Engineer: The target is PTS sugar transporter subunit IIA from Enterococcaceae: MQQGRILKVGEQAVDKEENILIFFGENITEGLRPYSVVQSIDEPEKIELSVGDKILFGQQEYQVTYVGRLVNQNLQTIQHTSFVFSDEPQDKLTSSVYLTPAKLPDISAGMTITYC

The starting nanobody, numbered sequentially, is: DVQLVESGGGLVQPGGSLRLSCAASGFISRLKTMGWFRQAPGKEREFIGAINLGEGRAYYAVSEKGRFTISRDNSKNTLYLQMNSLRPEDTAVYYCAASTFRKPFKFNPDLYLYWGQGTLVTVSS

Folding the sequences together gives this model.
Amino acid sequence: MQQGRILKVGEQAVDKEENILIFFGENITEGLRPYSVVQSIDEPEKIELSVGDKILFGQQEYQVTYVGRLVNQNLQTIQHTSFVFSDEPQDKLTSSVYLTPAKLPDISAGMTITYC
Amino acid sequence: DVQLVESGGGLVQPGGSLRLSCAASGFISRLKTMGWFRQAPGKEREFIGAINLGEGRAYYAVSEKGRFTISRDNSKNTLYLQMNSLRPEDTAVYYCAASTFRKPFKFNPDLYLYWGQGTLVTVSS
């Protein structure tokens, strides 16, 4: 179990018409920052996500249904992934984690993210 | 399945113009955004601009303002990149890309699921 904290939510990071959130660590490039959620993960090198694992946004629980091939490496090195909240992962992006239920979590700066 | 095929690359002199095309085929009804990227030798892939297929509005990287124009032909599912006032530093492989997401993903290549093979543009005297 690893914990992270949302440091900042970019002004255009959330689009309620699209169930996707893009996360990066603090070293995100400025061009991506407005579209992204910036997090800081405690001991990110220990993260290893698998199908069936749980991710909590605060107390909002989600289950992993697909893990892209680059996700664990990106989380461990630059704390980056795209979370897609979809019950049918038809577009299997290599940098994305698919989560169920198909509903955007509420997010805010200061929130704890738990990687179970 | 979606396939993207770029064409129109080649050798052009500095100050010249070139128009690139990207033909989209297959199950294109899910596409919501199409865009152009480029990659110069030894450099990272760089966003040029994108167009929202529903609204028709184009967005550009700040560095490309005024020289490049993105447009599309709705009847042929073809995206265009008009490049004017070309310089040697514009030499690169130019890629067409497409996404099933609408916003806010103009600069993020991770959300472009489909990519063409690229077309080489060389700007040299």

Analyst: Every structure and binding outcome here comes from prediction, not measurement.

Engineer: The first candidate changes the binder's CDR3 loop: R to K at position 102 and L to E at position 111. What happens?

Analyst: R102 forms a salt bridge with target D15 and contacts E18; L111 rests against target I20 and I22. Computed binding goes down, with no reliable placement of the binder. A charge beside those isoleucines may be unfavorable. The starting design stays.

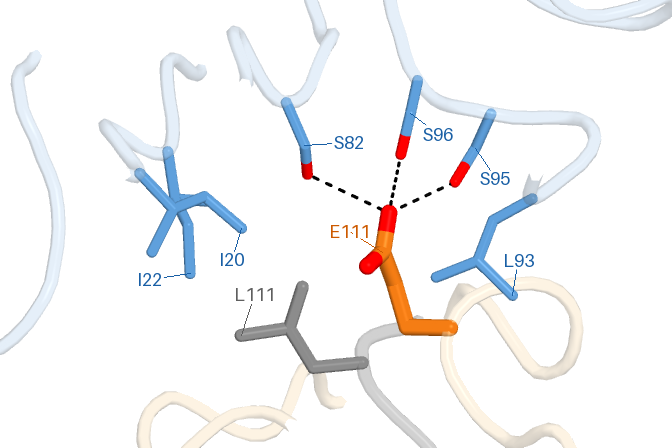
L to E at position 111 is shown with the old side chain gray, the new one orange, and target residues, including I20 and I22, blue. The close-ups each come from a single predicted structure, whose polar contacts are dashed; the text counts only contacts that most of the models share.

Engineer: What about K to N at position 103, D to Q at 110 and Y to H at 114?

Analyst: K103 makes a backbone hydrogen bond to target E18, D110 hydrogen-bonds to target H80, and Y114 grazes target D91. Predicted affinity falls, so these are dropped. The modelled complex is too uncertain to show why.

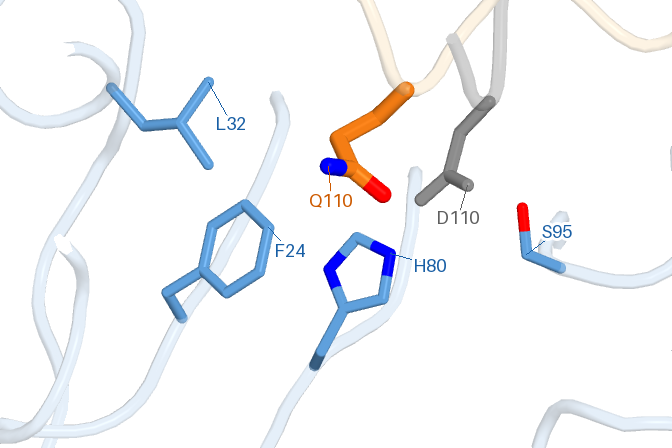
D to Q at position 110 appears with target H80 and S95.

Engineer: And F to Y at position 101, R to T at 102, N to F at 108 and L to A at 113?

Analyst: F101 lies against target E18 and I20, R102 pairs with target D15, N108 has no stable partner, and L113 meets target D91 and L93. Computed binding goes up sharply, making this the best design so far. The binder shifts, and F108 reaches target I22, L32 and Y35. Y101 and T102 hydrogen-bond to target N19 and E18 respectively, while A113 keeps target D91. Covering the hydrophobic patch plausibly helps, though no mutation is isolated.

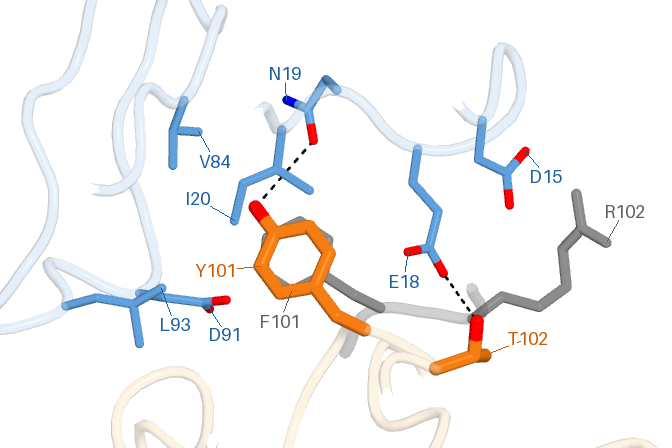
F to Y at position 101 and R to T at 102 appear with target E18, N19 and I20.

Engineer: How about T to L at position 100, P to N at 104 and F to H at 105?

Analyst: T100 hydrogen-bonds to target D91, P104 touches target Y35, and F105 now lacks a lasting contact. Predicted affinity rises, and all three carry forward. L100 lies against target Q90 and D91. N104 and H105 hydrogen-bond to the target backbone at Q12 and Y35 respectively, so supplying donors that proline and phenylalanine lack may contribute.

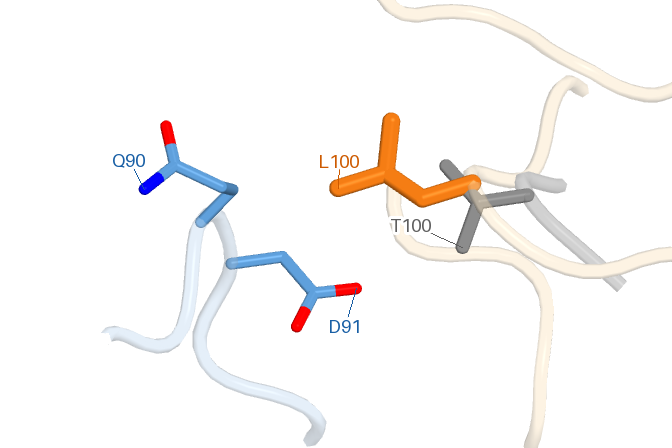
T to L at position 100 is drawn with target Q90 and D91.

Engineer: What follows from L to Q at position 100, K to G at 103, F to Y at 107 and L to V at 111?

Analyst: L100 touches target Q90 and D91, K103 pairs with target E17, F107 covers target L32 and Y35, and L111 meets target I20. Computed binding holds about level, so none is kept. Packing thins at binder positions 100, 107 and 111, perhaps offset by new polar contacts, including G103's backbone hydrogen bond to target E18.

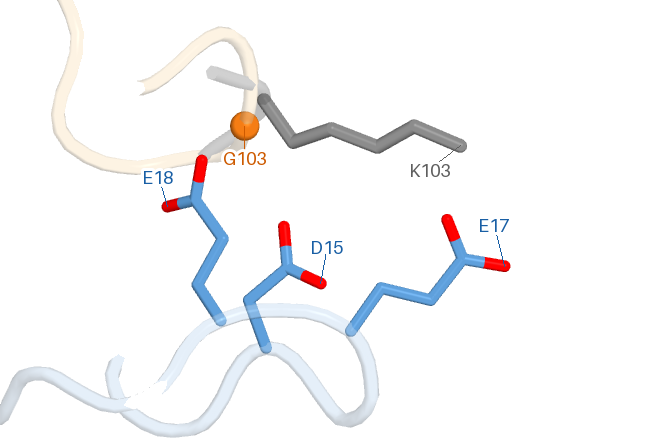
K to G at position 103 appears with target D15, E17 and E18.

Engineer: And N to P at position 104 with L to I at 111?

Analyst: N104 hydrogen-bonds to the backbone of target Q12, and L111 contacts target I20. Predicted affinity falls steeply, and both are discarded. P104 holds no stable contact, and I111 only skims the target. Proline's inability to donate a hydrogen bond could matter, as could isoleucine's different branching.

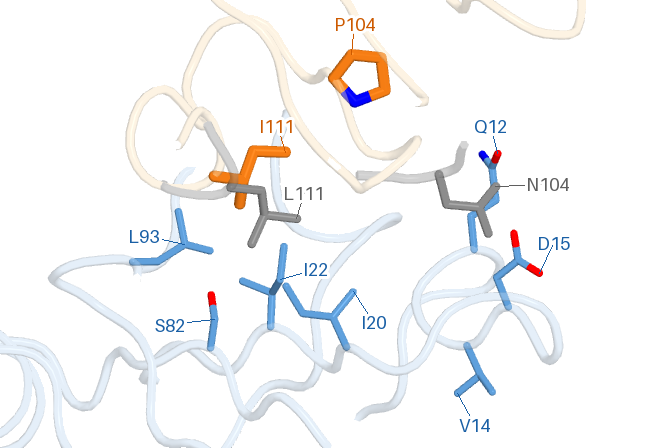
N to P at position 104 and L to I at 111 appear with target Q12, I20 and I22.

Engineer: What about Y to F at position 101, T to R at 102 and F to N at 108?

Analyst: Y101 hydrogen-bonds to target D91, T102 has a backbone bond to target E18, and F108 covers target I22, F24, L32 and Y35. Computed binding goes far down; the best design so far stands. F101 loses the hydrogen bond, and N108 scarcely reaches target I22. R102 gains salt bridges to target D15 and E17, which apparently cannot repay those losses.

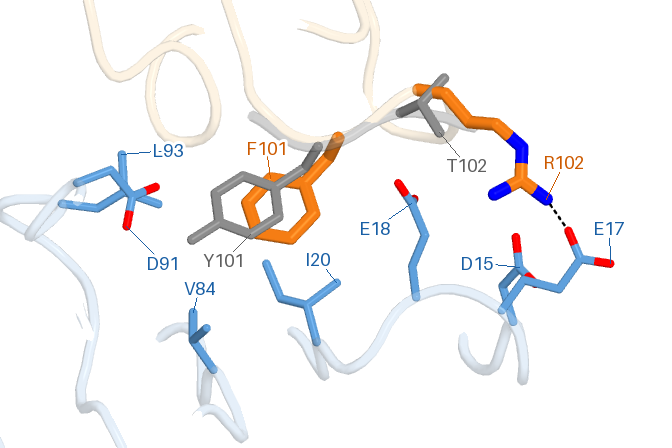
Y to F at position 101 and T to R at 102 appear with target D15, E17 and D91.

Engineer: How do K to G at position 103 and F to R at 107 fare?

Analyst: K103 has its salt bridge to target E17, and F107 sits against target L32 and Y35. The pair raises predicted affinity and is kept. G103 makes a backbone bond to target E18, while R107 preserves the packing and hydrogen-bonds to target Y35. Glycine may let the loop settle, but it also appeared in a level candidate, so it cannot take sole credit.

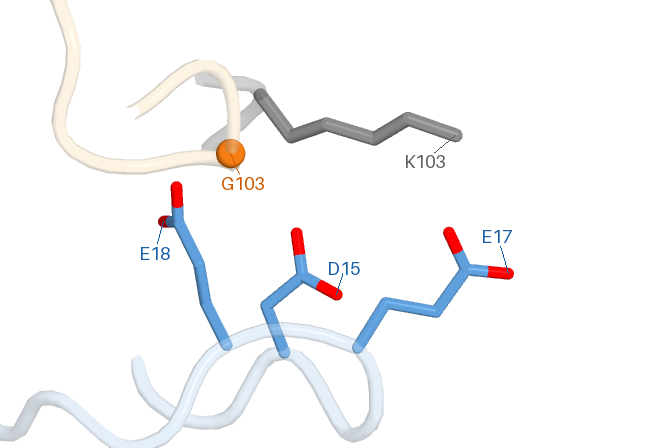
K to G at position 103 is drawn with target D15, E17 and E18.

Engineer: And N to R at position 104, R to L at 107 and L to Y at 111?

Analyst: N104 bonds to target Q12 and D15, R107 bonds to target Y35, and L111 touches target I20. Computed binding is essentially unchanged, so these are left behind. R104 forms a salt bridge with target D15 and Y111 hydrogen-bonds to target E18, while L107 retains packing but loses the hydrogen bond. Gains and losses may cancel.

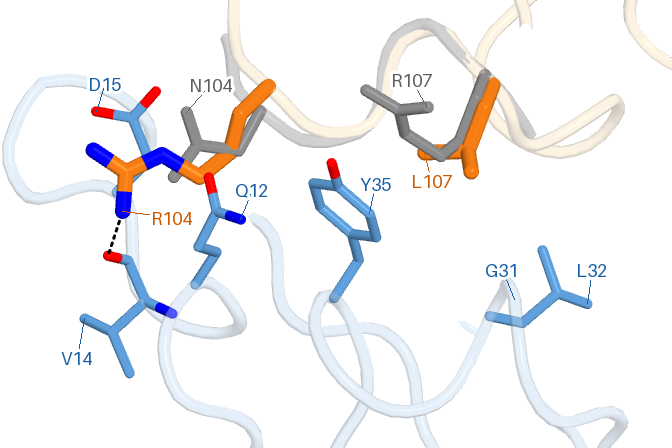
N to R at position 104 and R to L at 107 appear with target D15, L32 and Y35.

Engineer: What about N to K at position 104, R to W at 107 and L to W at 111?

Analyst: The same contacts with target Q12, D15, Y35 and I20 are in play. Predicted affinity falls heavily, and the candidate is set aside. No dependable binding arrangement emerges, so crowding by two tryptophans is only a guess.

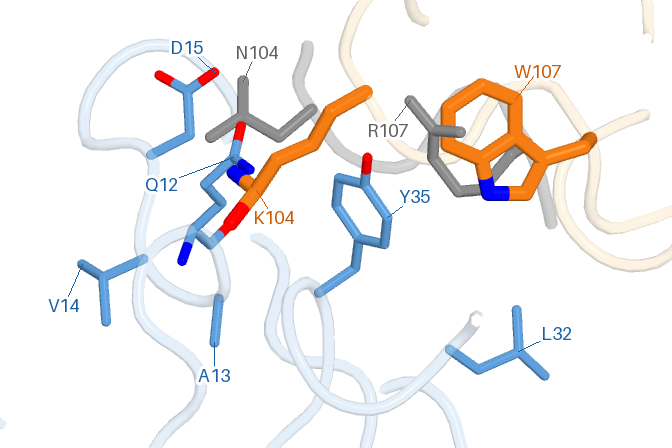
N to K at position 104 and R to W at 107 appear with target Q12, D15 and Y35.

Engineer: What does K to L at position 106 do alone?

Analyst: K106 has no consistent partner on the target. Computed binding goes up, and the mutation stays. L106 has no partner either, so direct contacts don't explain it. Elsewhere, some contacts disappear while binder K32 pairs with target E18 and Y101 reaches target V84, suggesting an indirect effect on loop shape.

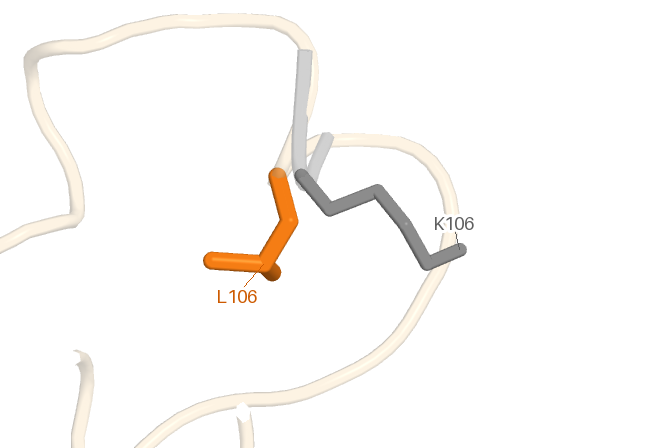
K to L at position 106 is shown with no target residue near enough to draw.

Engineer: And K to G at position 32, Y to W at 101 and G to S at 103?

Analyst: K32, in CDR1, has that salt bridge. Y101 spans target E18, I20, V84, D91 and L93, and G103 brushes target D15 and E17. A large fall in predicted affinity rules these out. G32 has no stable contact, and W101 loses target D91 and L93. Those losses may outweigh S103's new hydrogen bonds to target E18.

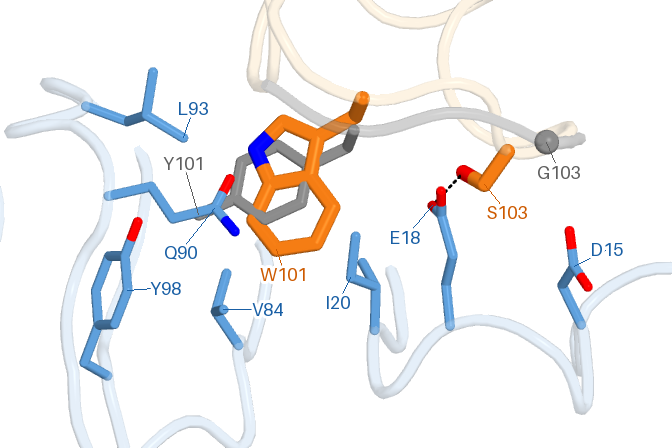
Y to W at position 101 and G to S at 103 appear with target D15, E18 and I20.

Engineer: How about L to V at position 100, H to Y at 105 and F to P at 108?

Analyst: L100 contacts target Q90 and D91; H105 bonds to target A13's backbone and touches I20 and I22; F108 covers the hydrophobic patch. Computed binding goes down markedly, and nothing carries forward. Y105 packs broadly, but V100 loses target Q90 and P108 loses target F24 and Y35. Reduced coverage or a proline-constrained loop could be responsible.

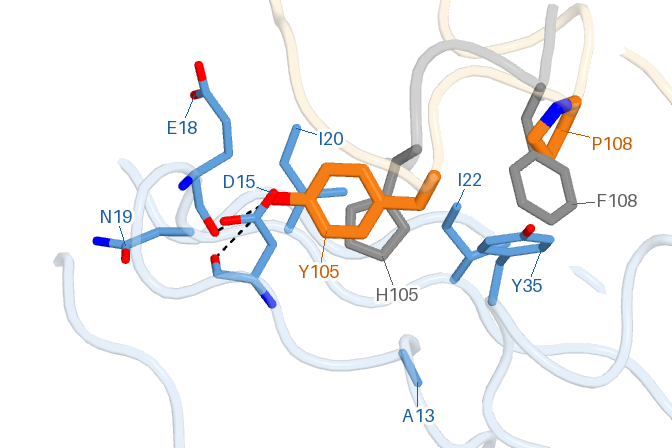
H to Y at position 105 and F to P at 108 appear with target I20, I22 and Y35.

Engineer: What of L to Y at position 100, Y to F at 101 and Y to L at 112?

Analyst: L100 meets target Q90 and D91, Y101 hydrogen-bonds to target D91, and Y112 grazes target L93. Predicted affinity falls a long way, leaving the best design so far in place. Y100 keeps its position's partners, but F101 loses target D91 and L93, and L112 has no firm contact. The missing hydroxyl at 101 is a plausible contributor.

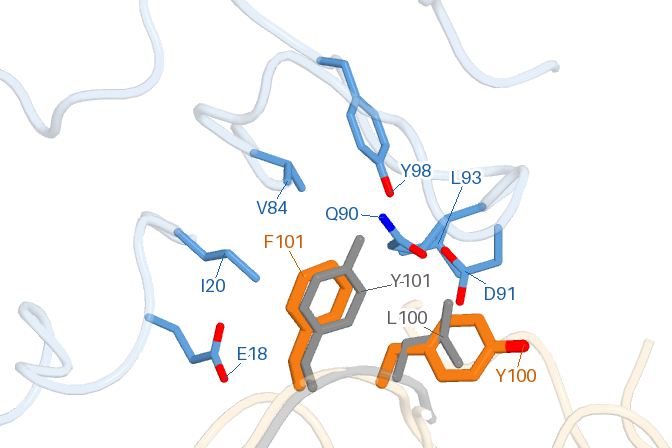
L to Y at position 100 and Y to F at 101 appear with target Q90, D91 and L93.

Engineer: And A to V at position 113?

Analyst: A113 lightly touches target D91 and L93. Computed binding hardly moves, so alanine stays. V113 contacts both more fully, suggesting that extra packing here adds little.

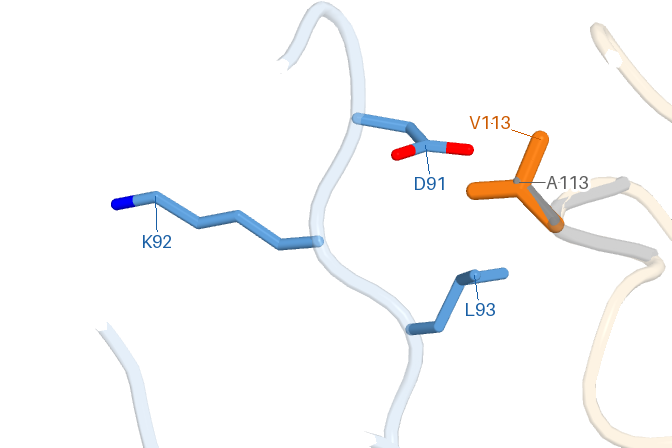
A to V at position 113 appears with target D91, K92 and L93.

Engineer: Which design comes out best overall?

Analyst: The candidate that adds K to L at position 106. It also carries L100, Y101, T102, G103, N104, H105, R107, F108 and A113. Its interface is confidently modelled, and its predicted affinity is far above the start's: DVQLVESGGGLVQPGGSLRLSCAASGFISRLKTMGWFRQAPGKEREFIGAINLGEGRAYYAVSEKGRFTISRDNSKNTLYLQMNSLRPEDTAVYYCAASLYTGNHLRFPDLYAYWGQGTLVTVSS

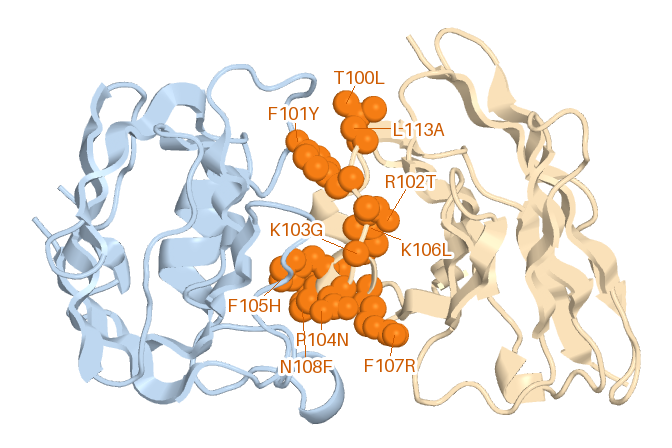
The final complex shows the target in pale blue and the binder in pale orange, with side chains changed from the start as orange spheres.

Engineer: What does this target want from a binder?

Analyst: The predictions favor a CDR3 that combines hydrophobic coverage with hydrogen bonds. Phenylalanine at 108 covers target I22, F24, L32 and Y35. Tyrosine at 101 spans target I20, V84 and L93 and bonds to D91. Leucine at 100 meets target Q90 and D91, and leucine at 111 meets target I20.

Around these, binder T102, N104, H105, R107 and D110 hydrogen-bond to target E18, D15, A13, Y35 and H80 respectively, partly through backbone atoms, while binder K32 pairs with target E18. Leucine at 106 seems to help indirectly.

The predictions disfavor candidates that replace Y101 or F108, put proline back at 104, or place glutamate or tryptophan at 111, although those mutations always come with others. Extra salt bridges to the target's acidic loop do not reliably raise computed binding, so avoid trading aromatic packing for them.